Student: What is the target, and where does the binder sit?

Tutor: It is a tetratricopeptide repeat protein from Bacteroidota, possibly just one domain. A nanobody sits against several of its helices and adjoining loops. Structures and outcomes here are computed, so experiments might show different effects on binding.

Student: Here is the target: MKPFVFFFFLVIPLATFSQETRYEKAMKEQLLALDTTSSNEGLTKIAMAFERITRADTSQWLPAYYAAYVNVMVSFNENDPVRKDAILDKAEEMLNVAKSRKPNESENCVVEAFLYLGRIQAYPMERGMEYSLRANAELDRAISLNPDNPRAYYLKGTTIYYTPEQFGGGKDNAMPYLLKAKEKFSQFSSPSAFWPSWGKEHLESILKGGQ

The starting nanobody, numbered sequentially along the chain, is: QVQLQESGGGLVQAGGSLRLSCAASERTDRIQAMGWFRQGPGKEREFAAAIKWESGSTYYADSVKGRFTISRDNDKNTVYLQMNSLKPDDTAVYYCAALEVPFARDYANEELYSYWGQGTQVTVSS

Backbone model:
Amino acid sequence: MKPFVFFFFLVIPLATFSQETRYEKAMKEQLLALDTTSSNEGLTKIAMAFERITRADTSQWLPAYYAAYVNVMVSFNENDPVRKDAILDKAEEMLNVAKSRKPNESENCVVEAFLYLGRIQAYPMERGMEYSLRANAELDRAISLNPDNPRAYYLKGTTIYYTPEQFGGGKDNAMPYLLKAKEKFSQFSSPSAFWPSWGKEHLESILKGGQ
Amino acid sequence: QVQLQESGGGLVQAGGSLRLSCAASERTDRIQAMGWFRQGPGKEREFAAAIKWESGSTYYADSVKGRFTISRDNDKNTVYLQMNSLKPDDTAVYYCAALEVPFARDYANEELYSYWGQGTQVTVSS
Repeated sequence: MKPFVFFFFLVIPLATFSQETRYEKAMKEQLLALDTTSSNEGLTKIAMAFERITRADTSQWLPAYYAAYVNVMVSFNENDPVRKDAILDKAEEMLNVAKSRKPNESENCVVEAFLYLGRIQAYPMERGMEYSLRANAELDRAISLNPDNPRAYYLKGTTIYYTPEQFGGGKDNAMPYLLKAKEKFSQFSSPSAFWPSWGKEHLESILKGGQ
Repeated sequence: QVQLQESGGGLVQAGGSLRLSCAASERTDRIQAMGWFRQGPGKEREFAAAIKWESGSTYYADSVKGRFTISRDNDKNTVYLQMNSLKPDDTAVYYCAALEVPFARDYANEELYSYWGQGTQVTVSS
């Protein structure tokens, strides 16, 4: 009587061999660089890297979101209004990609409002009223889409905080929005990897200075 | 209109210390950062140090890291530069500057600074 050797074919689920994708590696690298980079040259390289990720993975909206966001940051470090507008045109291009890949996303509305603040900074006397209305409309839409988005309240509050008191701004007028943002930041749970986290540290510094 | 006035410059021997002060006029609540720049003989003006007004976060040029300390007194609208272990290469006119651009973070970029003091001379003899 010969024993029959039964070969069990062990199928290991792909979940047990999870590896970091090229997308995940690239996003982690650039988000880490963003946290530690202040120079416009460095920020411009980071924005270009996010743009490359956007082209490499057409299923992802976050690389386009960050390319837009970082270009808006670059614009605030640029003094020449013509160059500032050119940078914001790039930000708008990348934001339109993010909006196309993730429609009705509250975070994209916030970056659009941030972009409008950059447009105001380039020509404040010419653009202040119109672009302030557009920014406020986008932030109201951001809240309508997600009432728990802390960045929408944060950006409303910081915009008022940096507005002169004679135009309805200043610390006292900003405080209700800043305190709402603090509440929403404390409750916020990221819905996915690489979700935006900016604004909290800046908010905390404003509230600490306000004591 | 913010006006800036430096003080505390002078002559010091190598290895010595000086403390510079920069007083800002009214309306410092719009100031995002204050910085110190310096221009040595025959050189371009260069970044030395900056401080964010709200958070107190500090930034230094590599050439002064560990030797210079920037600080602020919010109640007096004043920024300070404590300069220790001074070298002859630290000889320069030191300029205080204020940045009002919200959301800017390239504090070494002198083009972002809207207001400038007249400067104070620091001379370090060997």

What happens with F103Y and L112W, both in the binder's CDR3?

Tutor: This mutant is disfavored by the calculation. F103 lies against the target's F76, F114 and L155. Tyrosine keeps these, reaches Y162 and H202 and hydrogen-bonds to T158, while W112 retains leucine's contact with target N77. But the pose shifts, and binder R105 loses target S38. Either mutation could be responsible.

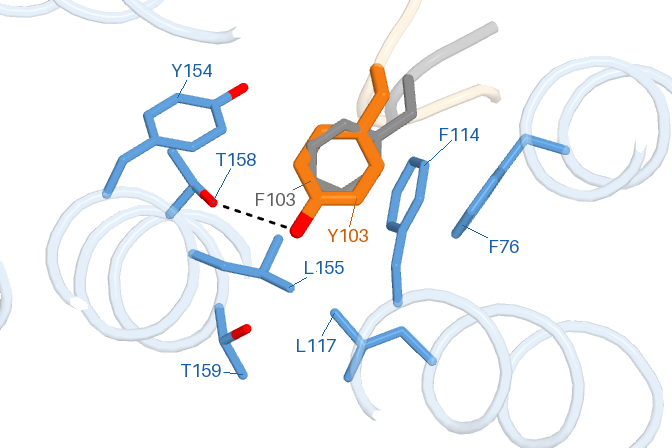
F103Y near target F76, F114, L155 and T158, with the old side chain gray, the new one orange and target residues blue. Here and below, any dashes link polar atoms that lie close in one sampled model; the text goes by what most predictions agree on, which may be fewer bonds.

Student: What about P102L with D106S?

Tutor: The calculation strongly disfavors them and finds no reliable pose. In the template, our best design so far, P102 rests on target Y162, while D106 touches target S39 and hydrogen-bonds to N77 and the N40 backbone. Serine may be too short there, but the two effects are inseparable.

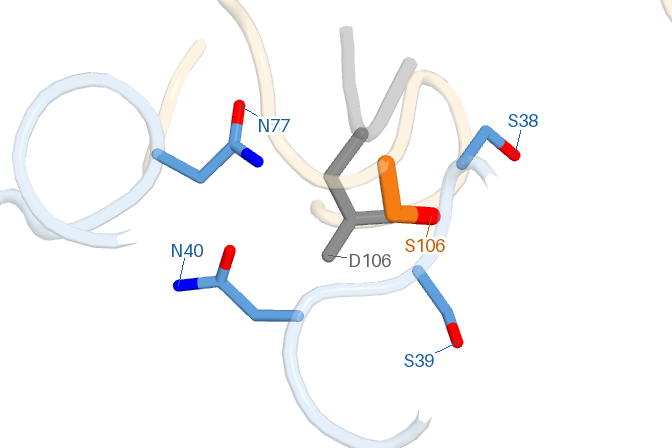
D106S laid onto the template's pose, near target S38, S39, N40 and N77.

Student: And D106E with L112R?

Tutor: Strongly disfavored, with no trustworthy placement. Glutamate keeps the charge but extends it farther, and arginine puts a charge where leucine meets target N77. Either might disturb the fit.

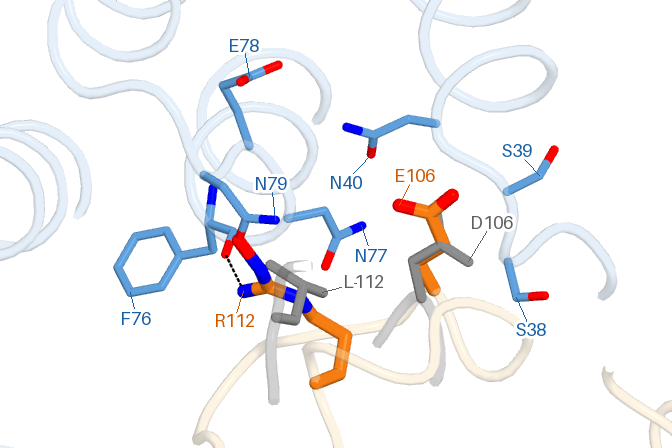
D106E and L112R beside target S39, N40 and N77.

Student: How do E54H, in CDR2, and D106W fare?

Tutor: The calculation is about indifferent. E54 only grazes the target, whereas histidine contacts its S205 and G209. W106 loses the hydrogen bond to target N40 but lies along S38 through N40 and keeps the backbone bond to N77. Added packing may offset the loss, so aspartate appears replaceable in this pairing. The template stays.

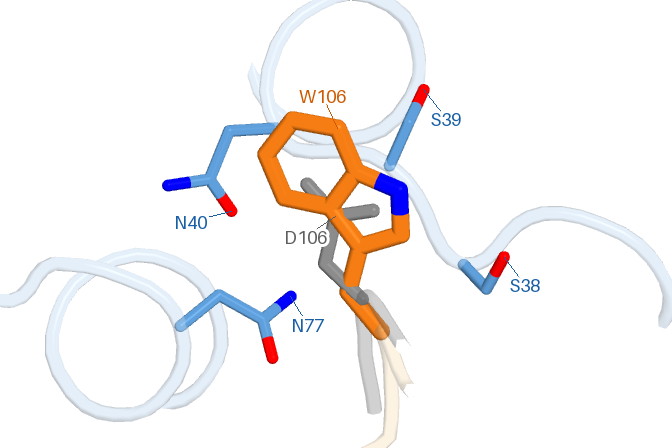
D106W beside target S38, S39, N40 and N77.

Student: What do F103L and R105H do?

Tutor: They are heavily disfavored, and the pose becomes uncertain. R105 stretches past the target's L43 and M73 to hydrogen-bond with the backbone of L34 and T37. Histidine probably cannot reach that far, and leucine offers target F76 and F114 no aromatic ring.

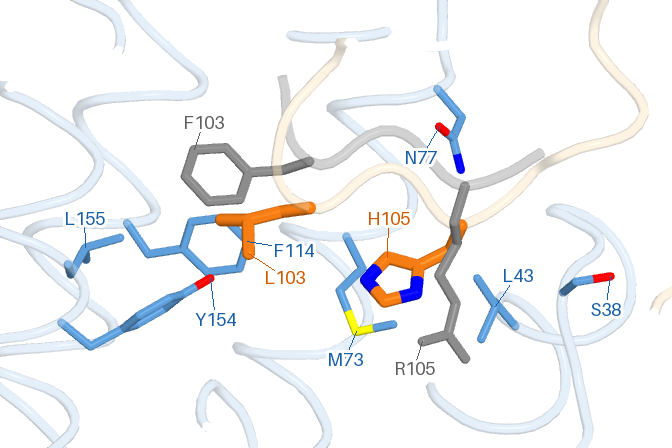
R105H and F103L near target L43, M73, F114 and L155.

Student: Suppose we take F103H with A104D?

Tutor: The calculation strongly disfavors that pair, giving no dependable pose. Histidine brings polarity to a largely hydrophobic patch, and aspartate adds charge where alanine just brushes target F76 and N77. Either could be costly.

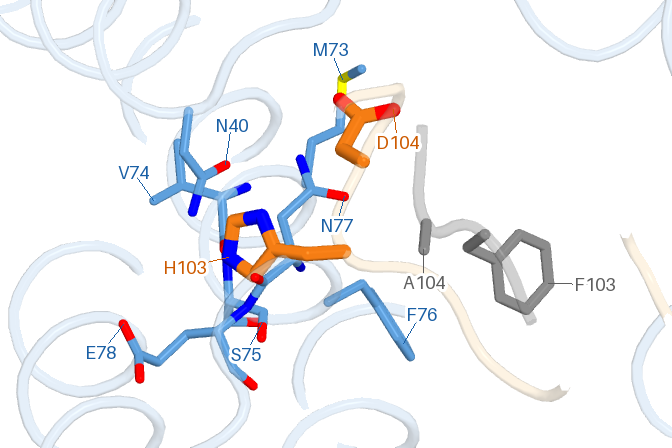
F103H and A104D laid onto the template's pose, near target F76 and N77.

Student: What of E111Q and L112Y?

Tutor: Again strongly disfavored, without a credible pose. E111 hardly meets target N79, which makes the leucine on target N77 the likelier sensitive spot, though this mutant cannot establish that.

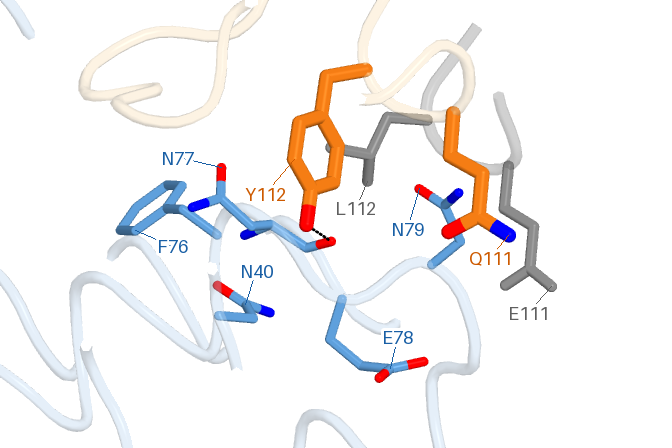
L112Y and E111Q beside target N77 and N79.

Student: And P102I with F103W?

Tutor: These are favored by the calculation, and both enter the template. Isoleucine keeps proline's contact with target Y162. Tryptophan retains the target's F76, F114 and L155, adds L117 and hydrogen-bonds to Y154. A larger ring with an NH donor plausibly suits this hydrophobic patch bordered by a hydroxyl, although the pair shares the credit.

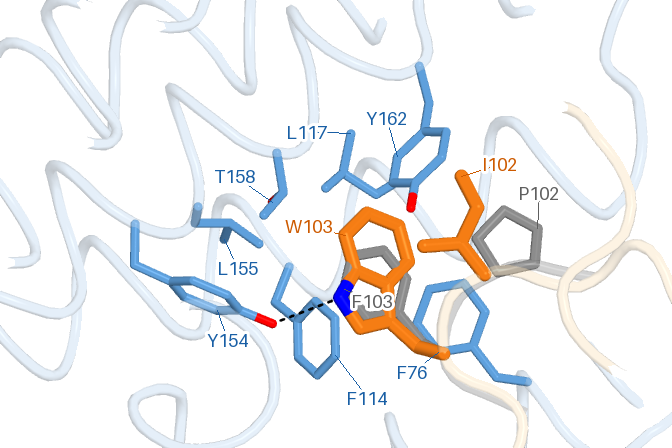
F103W and P102I among target F76, F114, L117, Y154, L155 and Y162.

Student: How about D106Q with L112T?

Tutor: That mutant is sharply disfavored and has no convincing placement. Glutamine alters the charge and reach of the group bonding to the target's N40 backbone, while threonine offers target N77 less nonpolar surface.

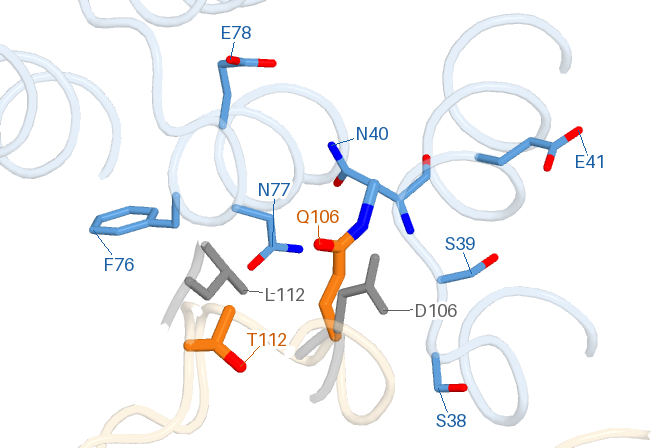
D106Q and L112T near target S39, N40 and N77.

Student: What does L112K do alone?

Tutor: The calculation strongly disfavors it, and no reliable pose remains. This time the cost belongs to position 112. Leucine's only clear partner is target N77, so it may also help support the CDR3 loop, a job a flexible, charged lysine could do poorly.

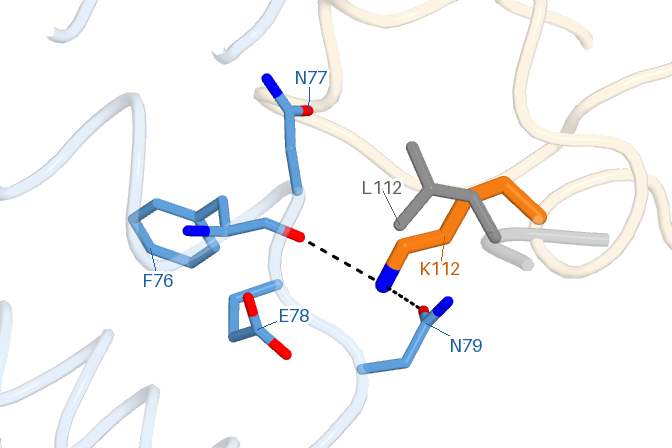
L112K beside target F76, N77 and N79.

Student: And I102T?

Tutor: Strongly disfavored. Threonine gains backbone hydrogen bonds with target Y162 and H202 but gives up isoleucine's packing on Y162. Binder V101 moves from target F76 to Y162, Q32 loses its packing on Y162, and D106 loses its bond to target N40. I infer that nonpolar contact at 102 keeps the loop seated, and that new hydrogen bonds do not compensate.

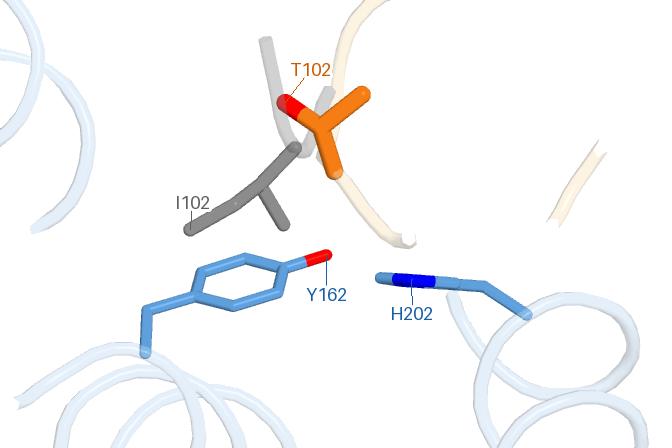
I102T beside target Y162 and H202.

Student: What comes of V101M with L112E?

Tutor: The pair is heavily disfavored, leaving the pose unresolved. Methionine replaces a compact valine against target F76, and glutamate puts a charge beside target N77. The latter echoes L112K, but methionine may contribute.

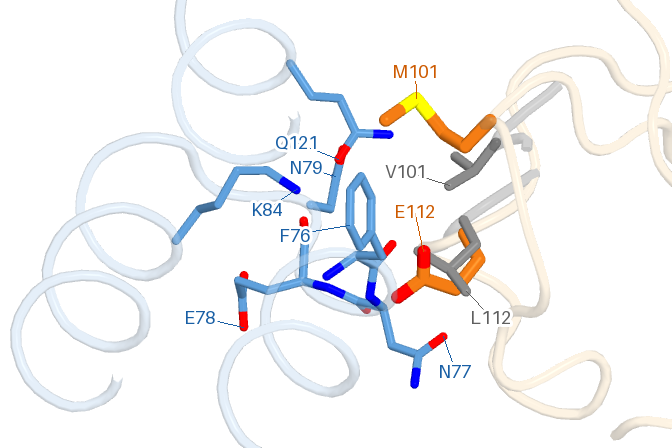
L112E and V101M laid onto the template's pose, near target F76 and N77.

Student: What about E54L?

Tutor: The calculation favors it, so it joins the template. Glutamate only skims the target's Y161, Y162 and S205, whereas leucine settles against S205 and I206. This helix face apparently suits a nonpolar side chain better than a carboxylate.

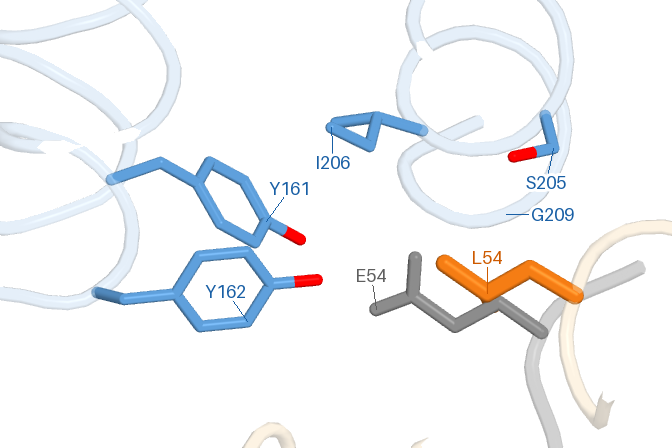
E54L near target Y161, Y162, S205 and I206.

Student: And I102L with E111F?

Tutor: They are neither favored nor disfavored, and the template stands. Leucine preserves the packing on target Y162 and adds a backbone hydrogen bond to target Q121. Phenylalanine scarcely reaches target N79, which glutamate contacts in this template. So leucine can be tolerated at 102.

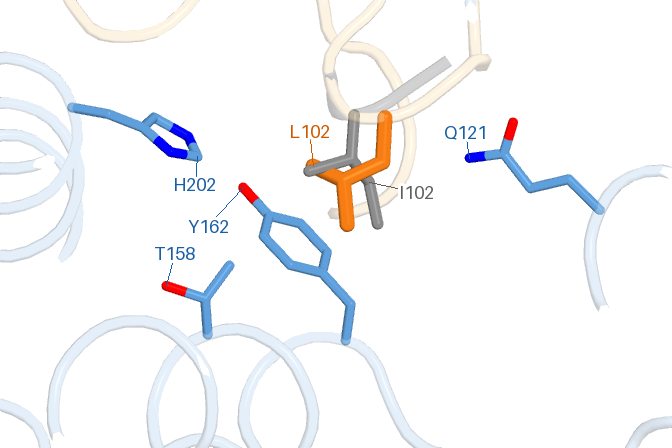
I102L near target Q121 and Y162.

Student: How do V101I and E111G fare?

Tutor: This mutant is favored by the calculation and becomes the template. Isoleucine stays on target F76, glycine nearly lets go of target N79, and binder D106 gains packing on target N40. An extra carbon might improve the fit, or glycine might relax the loop, but the contacts do not settle it.

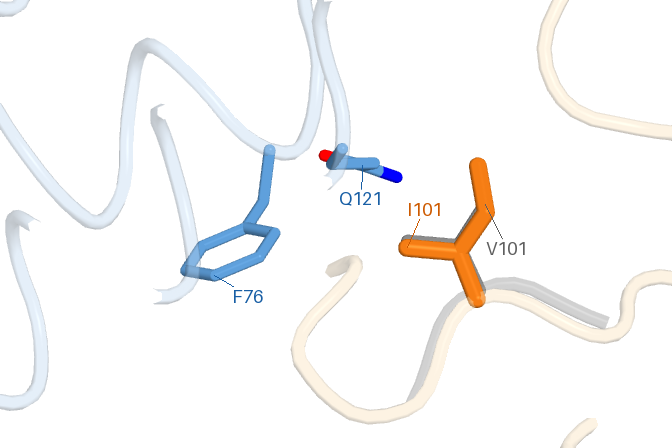
V101I beside target F76 and Q121.

Student: What happens with L54Y and W103Y?

Tutor: The calculation strongly disfavors them. Y54 keeps target S205 and G209 but loses I206. Y103 trades the hydrogen bond to target Y154 for one to T158, while binder I101 loses target F76 and D106 its packing on target N40. Both mutants with Y103 bond to T158 and do worse, suggesting tyrosine seats the loop differently, but each carries a second mutation.

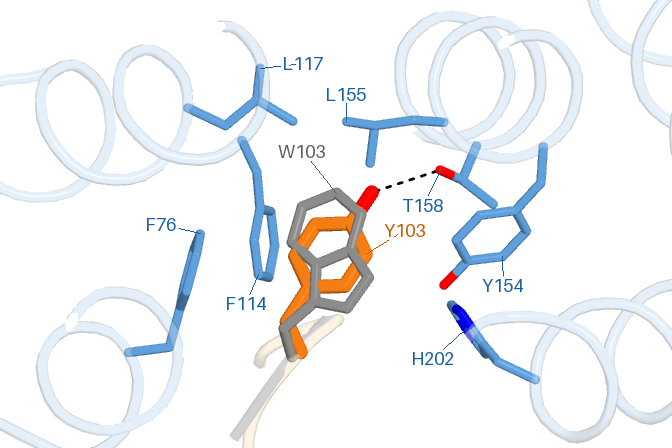
W103Y among target F76, F114, Y154, T158 and H202.

Student: And D106R with L112I?

Tutor: Strongly disfavored, with no dependable pose. Arginine reverses the charge of a residue nestled against the target's S38 through N40. Isoleucine stays hydrophobic but branches closer to the backbone than leucine, which may change the fit at target N77.

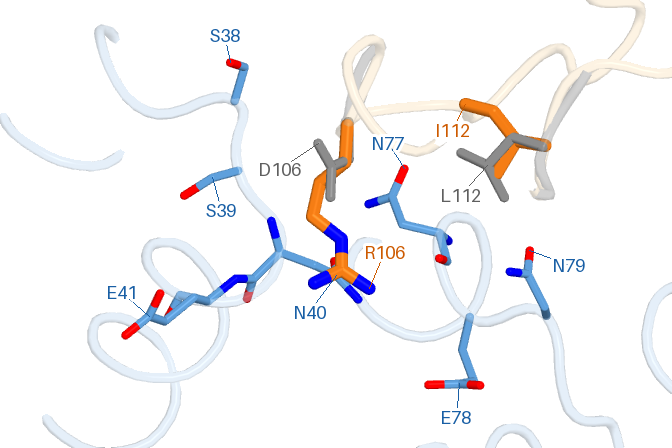
D106R and L112I laid onto the template's pose, near target S38, S39, N40 and N77.

Student: What does L112F do?

Tutor: It too is strongly disfavored, and the placement becomes uncertain. Hydrophobicity alone is apparently not enough beside target N77, so leucine's shape probably matters. Size is no simple explanation, since the mutant with the larger W112 keeps a pose.

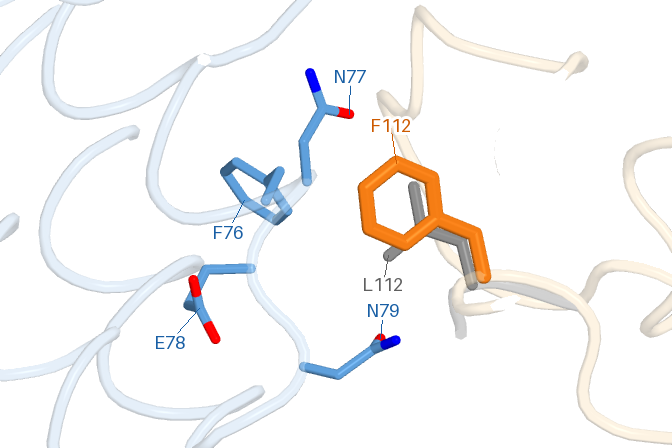
L112F beside target F76, N77 and N79.

Student: Which design is best overall?

Tutor: The one carrying E54L, V101I, P102I, F103W and E111G. The calculation favors it greatly over the start, with a confidently predicted interface.

Its sequence is: QVQLQESGGGLVQAGGSLRLSCAASERTDRIQAMGWFRQGPGKEREFAAAIKWLSGSTYYADSVKGRFTISRDNDKNTVYLQMNSLKPDDTAVYYCAALEIIWARDYANEGLYSYWGQGTQVTVSS

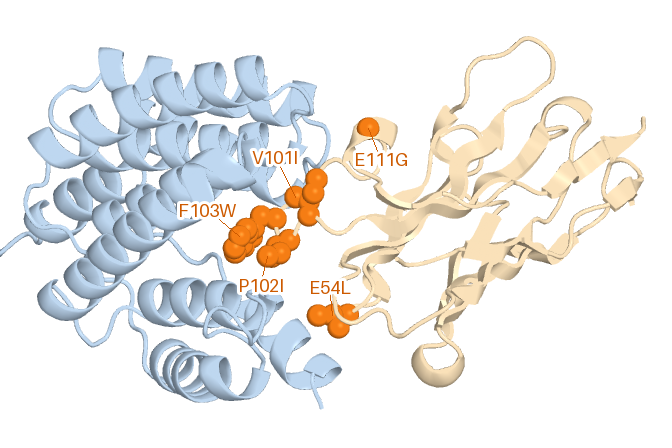
The whole final complex, with the target pale blue, the binder pale orange and side chains that differ from the start as orange spheres.

Student: So what does this target want from a binder?

Tutor: The predictions favor an interface carried mainly by CDR3. At 103 they favor tryptophan, covering the target's F76, F114, L117 and L155 and bonding to Y154. Branched nonpolar side chains suit 101 on target F76, 102 on Y162, and 54 on S205 and I206.

They also favor keeping R105, which reaches the target's L34 and T37 backbone, and D106 along its S38 through N40, although neither is varied alone and tryptophan passes at 106 in one pairing. Position 111 seems to need no side chain.

The predictions argue against threonine at 102 and against replacing L112 on target N77, most clearly with lysine or phenylalanine. Less certainly, they discourage tyrosine, histidine or leucine at 103. Extra hydrogen bonds do not appear to pay when the surrounding packing is lost.